A binder for this site has to solve a mixed chemical problem. The target, an SH3 domain-containing protein from Desulfobulbus, offers strands and loops in which greasy side chains sit among charged and polar groups. Covering the greasy parts pays, but burying a polar group without a partner costs energy.

Target sequence: MMRYLLVVCALLLQQVQSEAAQLVSIAGEGVNMRVAPGTDQPILWKLDKGFPLQVISTRGSWLKVRDFEQSTGWVHRATTQQAPTVIVKVNEGLDQMINVREAPDLQAEIVATATYGTVFDVLGTQGSWVHVRHDQGVTGWVFKELLWGSTQKFKR

Starting minibinder, 68 residues: MSYKATGLVTDKHIFIKVSKKFKNKDGDEEELSLSAKLPRGDNASKQIAEAFKELKKELDELDEEDDE

Predicted complex (target, then binder):
Amino acid sequence: MMRYLLVVCALLLQQVQSEAAQLVSIAGEGVNMRVAPGTDQPILWKLDKGFPLQVISTRGSWLKVRDFEQSTGWVHRATTQQAPTVIVKVNEGLDQMINVREAPDLQAEIVATATYGTVFDVLGTQGSWVHVRHDQGVTGWVFKELLWGSTQKFKR
Amino acid sequence: MSYKATGLVTDKHIFIKVSKKFKNKDGDEEELSLSAKLPRGDNASKQIAEAFKELKKELDELDEEDDE
């Protein structure tokens, strides 16, 4: 008498495929992320300039987007830009910060620290390091795994 | 209603931004934000916690004034 539950294991073979993501950043201050396309639709979040978003679909002039916390919503295409930005995705809370270093090296001096949710412009990359600029003028290098967003400009 | 904070600490300064998200009297989502640039002292974590508390209080006062 052989009774096996192999059927349950077969139901777990669903393969999740992700398409290459288009990333944009917010171009203005206080931009509305909405539940659905349309300026009459309820606002979920307000986003500031530089906030990075993954475009997951489009409808007319509206982009369906996903943020670094996996929340989804809709923004108007005209409120976005192709400038590459990143956001700190680790160490939630004000007392644990990531390091911004003067060179792309773990031994390099720390020129600043930044909290979860801090946005940077991307100046370039080198290996596993991202060259970043904060809007207060500070530049430096951050380990890539600490960041979410685009490190390269998209074609227009 | 919720609060968020972000910060950047250098050898000379602390930059902190605090945002308050709330629903106004019409039921619409709104956001108010305040930022501060502070000289860095000996204990940056304590300065950040105190600045958050101060900016949160100021945001609450601004929210009340918007009702006029």

Every structure and outcome here is computed, and none has been measured.

At the start, the binder's first strand runs along the target, with G7 and V9 hydrogen bonding to the backbone of target T115 and T113. The binder's second strand and helix supply further contacts. Each variant is built on the template, meaning the best design so far, and compared with it. Edits always refer to the binder.

## Variant 1: L8A and E29V

What happens with L8A in the first strand and E29V in the third?

Result: Predicted binding is reduced, and the model cannot place the variant reliably. L8 lies against target A112, A114, H134 and V138, while E29 only grazes target I43 and K46. Alanine gives up most of leucine's nonpolar surface, a plausible cost, but the two edits cannot be separated here.

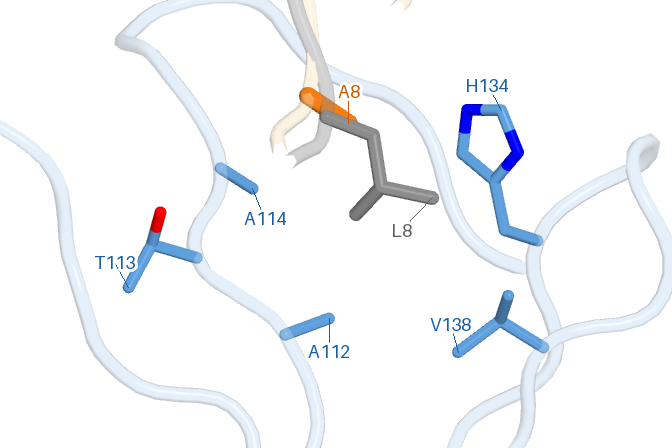
L8A laid onto the template's pose near target A112, A114, H134 and V138, with the old side chain gray, the new one orange and target residues blue. Each close-up shows one of several predicted models, with close polar atoms joined by dashes; the text counts only contacts that most of the models share.

## Variant 2: F15N

How does F15N, an amide in place of a second-strand ring, fare?

Result: The variant underperforms in silico. F15 rests against target Q136, and with asparagine no dependable binding arrangement emerges. A polar neighbor need not call for a polar partner: the ring probably offers glutamine a broad face that asparagine cannot.

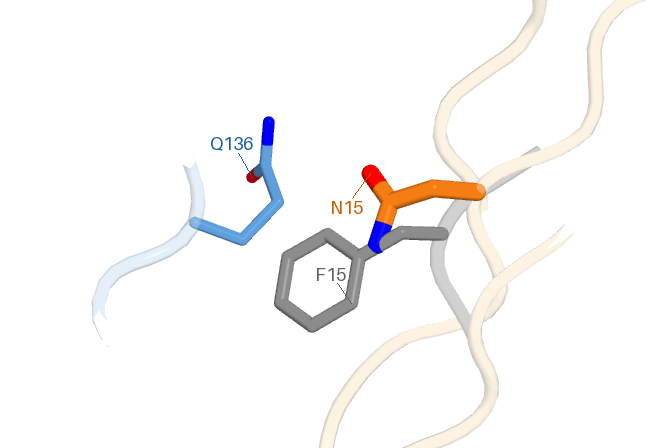
F15N beside target Q136.

## Variant 3: L8H and I48S

What does pairing L8H with I48S in the helix do?

Result: The pair is computed to be unfavorable, and its pose is uncertain. L8 normally meets the target patch around H134, and I48 touches target L94 and M97. Both edits put polar groups where hydrocarbon sat, so either could be responsible.

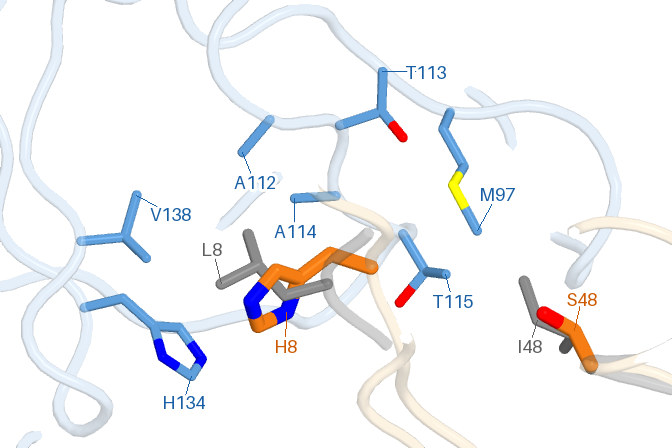
L8H and I48S laid onto the template's pose, with target M97, A112, A114, H134 and V138.

## Variant 4: V9I

Does one extra carbon, through V9I, matter in the first strand?

Result: Predicted binding is essentially unchanged. Isoleucine keeps valine's contact with target M97 and its backbone hydrogen bond to target T113, although binder I48 loses touch with target L94. Both side chains are branched, nonpolar and comfortable in strands. The template keeps valine.

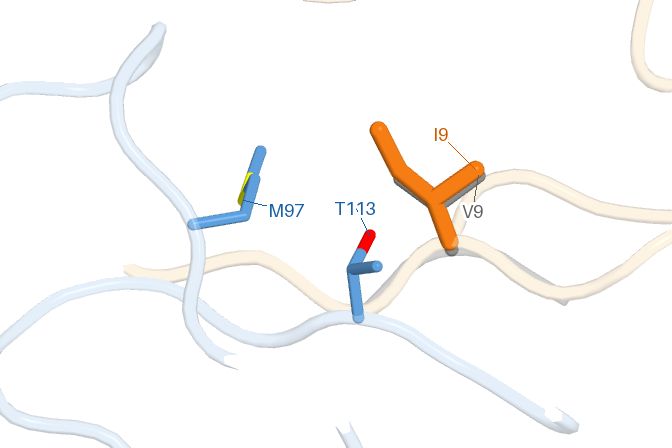
V9I with target M97 and T113.

## Variant 5: A5H and F15Q

What follows from A5H in the first strand together with F15Q?

Result: This variant underperforms the template in silico and has no well-defined placement. A5 sits against target L94, where histidine may be too bulky or polar. Glutamine also removes the ring that meets target Q136, so neither edit can take the blame alone.

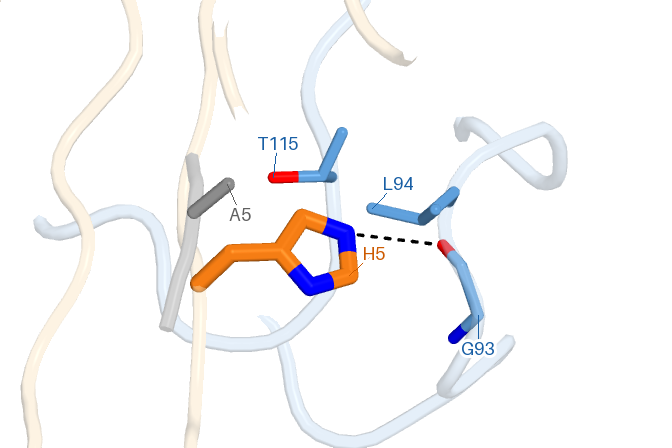
A5H near target G93, L94 and T115.

## Variant 6: S33T and A49M

How do S33T in the third strand and A49M in the helix fare together?

Result: Predicted binding is improved, and both edits enter the template. A49 makes no consistent contact, but the longer, flexible methionine reaches target L94. Position 33 stays clear of the target with either residue, and binder K17 loses its salt bridge to target D48. The new hydrophobic contact is the likelier source of the gain, though A49M is never tested alone.

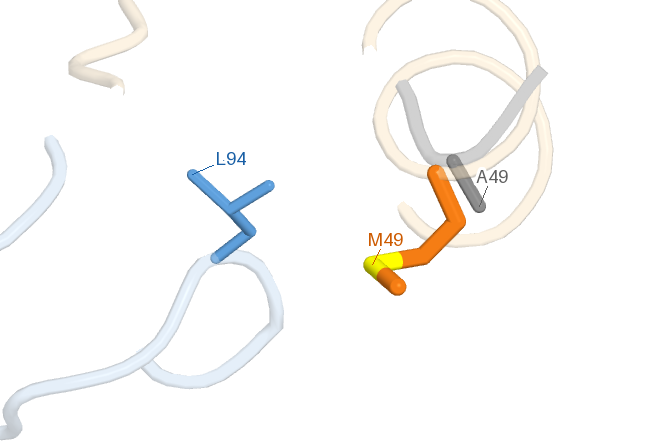
A49M beside target L94.

## Variant 7: V9Q and S45I

What about V9Q combined with S45I in the helix?

Result: Predicted binding is sharply reduced, with no trustworthy pose. V9 covers target M97 while its backbone pairs with target T113, whereas S45 merely brushes target D95. Glutamine brings a polar group to the methionine, and isoleucine brings a greasy one near the aspartate. Either mismatch could contribute.

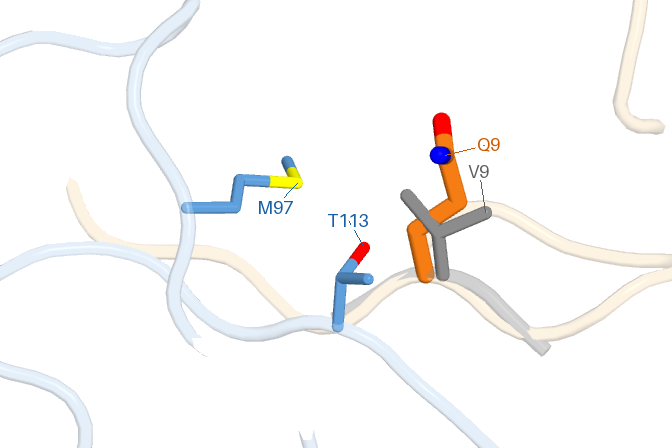
V9Q with target M97 and T113.

## Variant 8: L8V

What is the effect of L8V, which shortens the side chain but keeps it nonpolar?

Result: The edit is computed to be unfavorable. Valine retains target H134 but lets go of target A112, A114 and V138. Binder T10 picks up target V138, apparently without making up the difference. This suggests that reach matters here as well as greasiness.

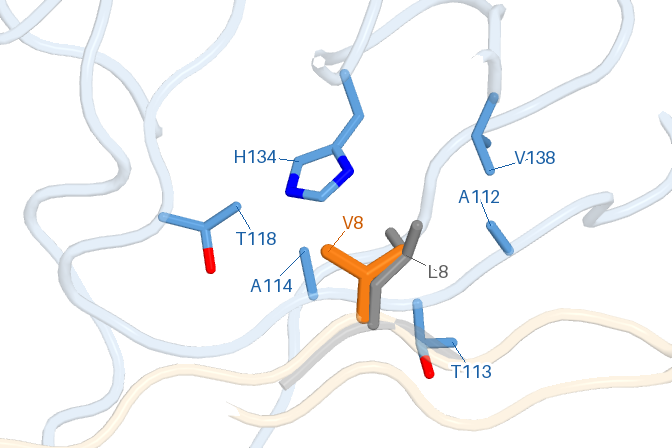
L8V among target A112, A114, H134 and V138.

## Variant 9: L8A

What does L8A do on its own?

Result: It underperforms by a wide margin in silico, and the binder's position becomes uncertain. A lone methyl group probably leaves the target surface around A112, A114, H134 and V138 uncovered. Leucine, valine and alanine thus form a series in which predicted binding falls as the side chain shrinks.

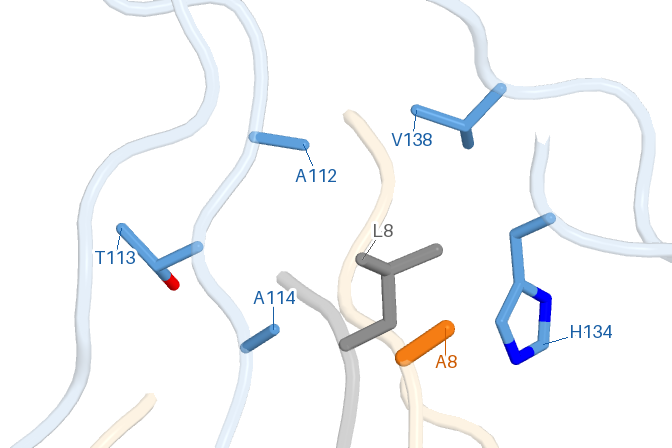
L8A with target A112, A114, H134 and V138.

## Variant 10: E29F

How does E29F, trading a third-strand charge for a ring, fare?

Result: The variant outperforms the template in silico and replaces it. In the outgoing template, E29 lies against target I43 and L44, while phenylalanine meets only I43. The gain may come from a better chemical match, since a ring suits a hydrocarbon neighbor better than a carboxylate that prefers water.

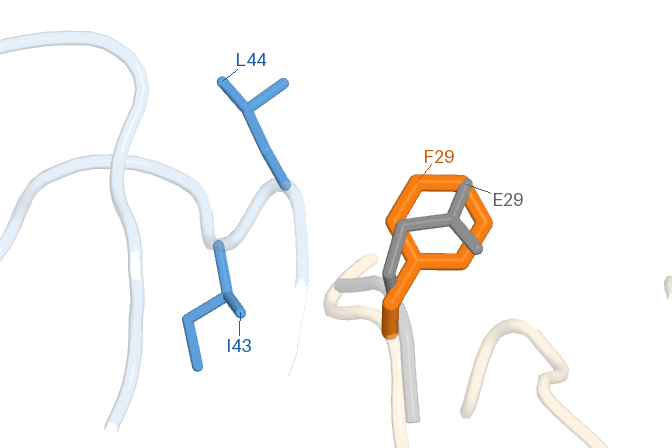
E29F beside target I43 and L44.

## Variant 11: L8N

What happens with L8N, a polar side chain of roughly leucine's shape?

Result: The edit is computed to be strongly unfavorable, leaving no convincing pose. Leucine's contacts with target A112, A114, H134 and V138 are largely nonpolar. An amide would probably shed water there without finding enough hydrogen bonds in return, so similar shape seems insufficient.

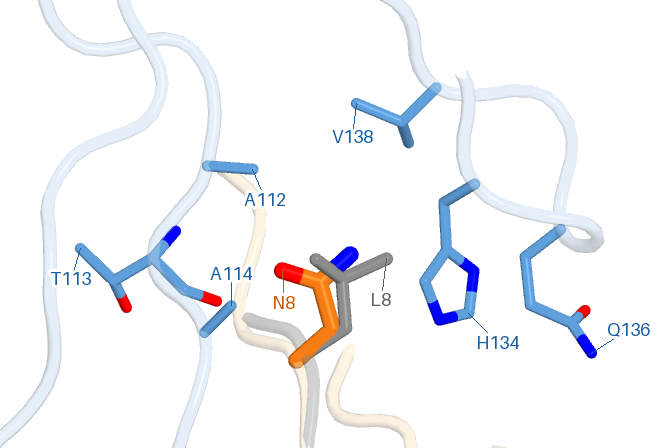
L8N laid onto the template's pose near target A112, A114, H134 and V138.

## Variant 12: D11F

What does D11F do in the loop after the first strand?

Result: Predicted binding is greatly reduced. Both residues only skim target V111, and binder T6 even gains a contact with target T118, so the contacts do not explain the loss. Aspartate often stabilizes turns, and it may be helping the binder hold its shape.

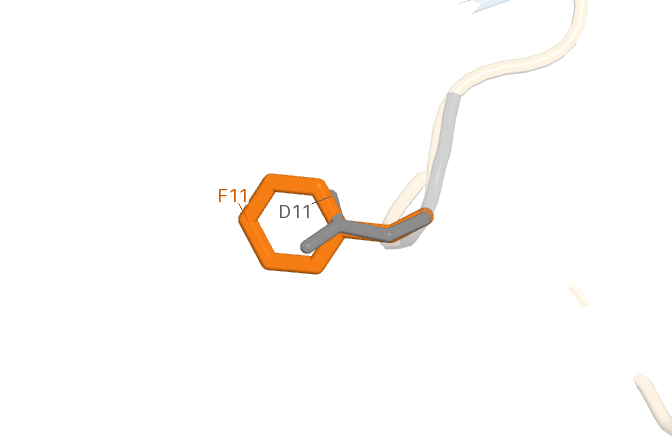
D11F, with no target residue close enough to be drawn.

## Variant 13: V9I

How does V9I fare in the current template?

Result: Once more, predicted binding is about the same. The contact with target M97 and the backbone bond to target T113 persist, while binder L8 slips away from target V138. The extra carbon appears to be tolerated without adding anything, and valine stays.

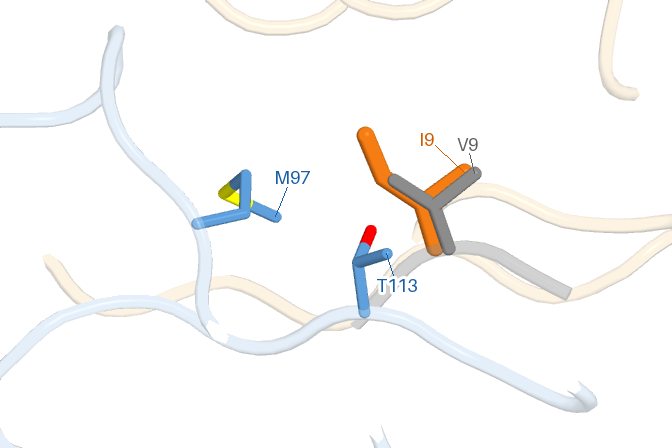
V9I beside target M97 and T113.

## Variant 14: F15D and K17Q

What comes of two second-strand edits, F15D and K17Q?

Result: The pair underperforms severely in silico and cannot be placed with confidence. Aspartate replaces the ring against target Q136, and glutamine removes a positive charge near target D48. K17 is only in marginal contact in this template, which points toward F15D without proving it.

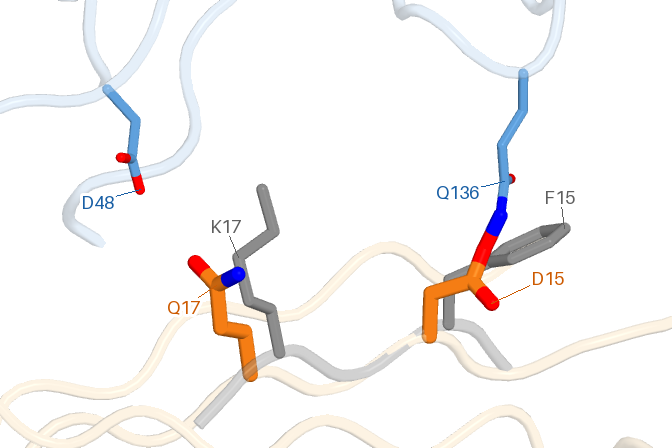
F15D and K17Q with target Q136 and D48.

## Variant 15: E31V

What is the effect of E31V in the third strand?

Result: Predicted binding is improved, and the edit is carried forward. E31 touches target K46. Valine keeps that contact, adds target W45 and makes a backbone hydrogen bond to K46. Binder S19 also comes against W45, while binder L8 loses target V138.

Glutamate might seem the natural partner for lysine, but the template shows no salt bridge between them. Valine favors strands and can nestle against tryptophan and lysine's hydrocarbon stem, which may draw this part of the binder closer.

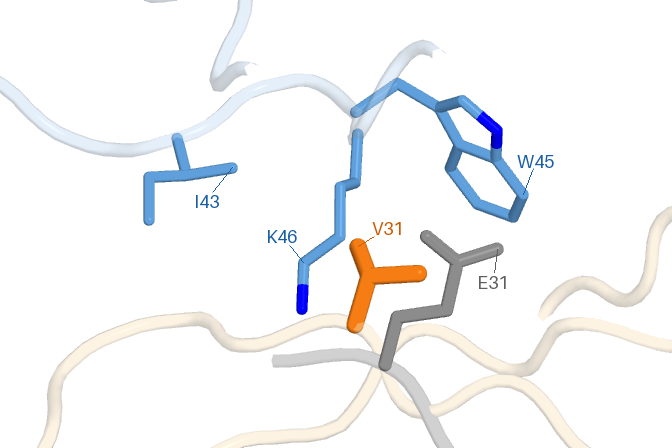
E31V with target I43, W45 and K46.

## Variant 16: F15V and F29L

What happens when F15V and F29L swap two rings for aliphatic side chains?

Result: The combination is computed to be unfavorable. Valine still meets target Q136, leucine brushes target I43 as F29 now does, and binder K37 gains a hydrogen bond to Q136. These contacts do not account for the drop. Smaller side chains may simply cover less surface, at either position.

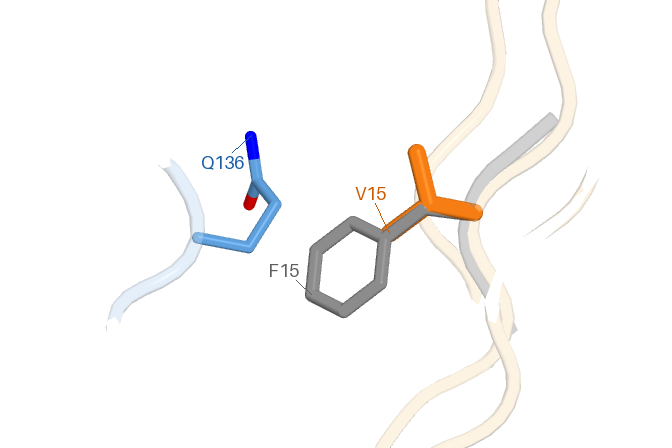
F15V beside target Q136.

## Variant 17: T6N

Does T6N, exchanging one small polar residue for another in the first strand, matter?

Result: Predicted binding is effectively unchanged. T6 lies against target G117, and asparagine touches target T118 as well. An added contact is evidently no guarantee of a gain, and the template keeps threonine.

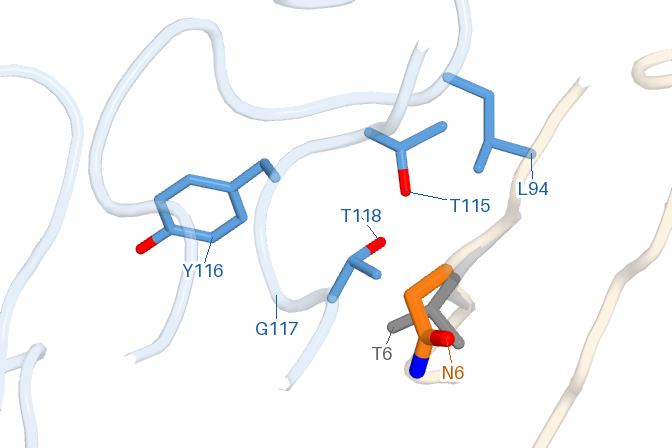
T6N near target G117 and T118.

## Variant 18: F15R and S19E

How do two new charges in the second strand, F15R and S19E, fare?

Result: Predicted binding is reduced drastically, and no reliable pose remains. Arginine replaces the ring at target Q136. Glutamate replaces the small serine against target W45 and could also be repelled by nearby target D48. Their separate effects are unknown.

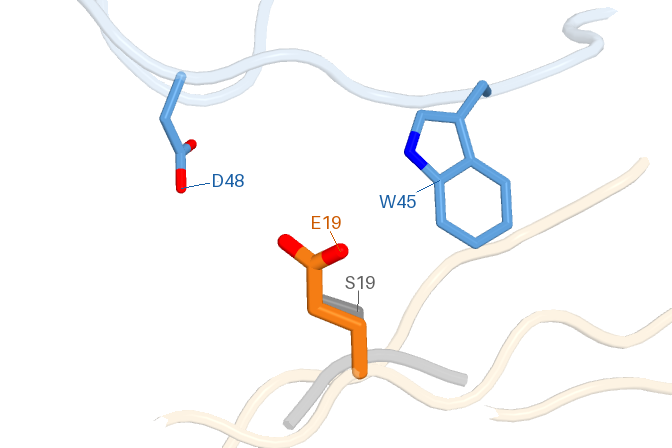
S19E near target W45 and D48.

## Variant 19: L8Q and F15L

What do L8Q and F15L do together?

Result: The variant is computed to be highly unfavorable, with its placement unresolved. In this template L8 rests on target H134 and F15 on target Q136. A polar residue at position 8 recalls the loss with L8N, but removing the ring at position 15 may also contribute.

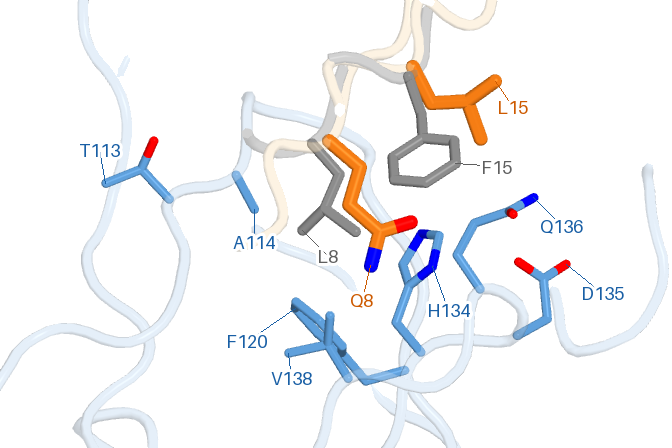
L8Q and F15L laid onto the template's pose, with target A114, H134, Q136 and V138.

## The best design

The best design is variant 15, which carries E29F, E31V, S33T and A49M. It far outperforms the starting design in silico, and its interface is predicted with confidence.

Final sequence: MSYKATGLVTDKHIFIKVSKKFKNKDGDFEVLTLSAKLPRGDNASKQIMEAFKELKKELDELDEEDDE

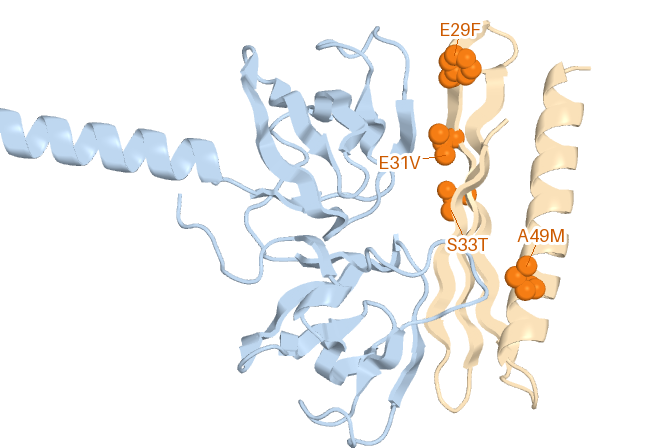
The whole final complex, with the target pale blue, the binder pale orange and side chains that differ from the start as orange spheres.

## What this target wants

The predictions favor a binder strand that pairs with target T113 and T115 through the backbone of V9 and G7. Along it, position 8 does best with leucine, which rests on target H134 in the final model. Position 9 accepts valine or isoleucine against target M97, and position 6 accepts threonine or asparagine.

On the second strand, phenylalanine is favored at position 15 against target Q136. Every variant that replaces it underperforms in silico, although only F15N isolates the position. Nearby, K17 forms a salt bridge with target D48 in the final model.

On the third strand, the predictions favor nonpolar residues over glutamate: phenylalanine at 29 near target I43, and valine at 31 against target W45 and K46. Binder K4, S19 and K21 also gather around that tryptophan. Target L94 and M97 appear to suit hydrophobic cover, supplied by binder A5, M49 and F52 at L94 and by I48 at M97.

The predictions argue against shrinking L8 or making it polar, and against giving up the ring at position 15. They also warn against adding grease indiscriminately, as D11F shows. Nonpolar edits are favored where they meet a matching surface on the target.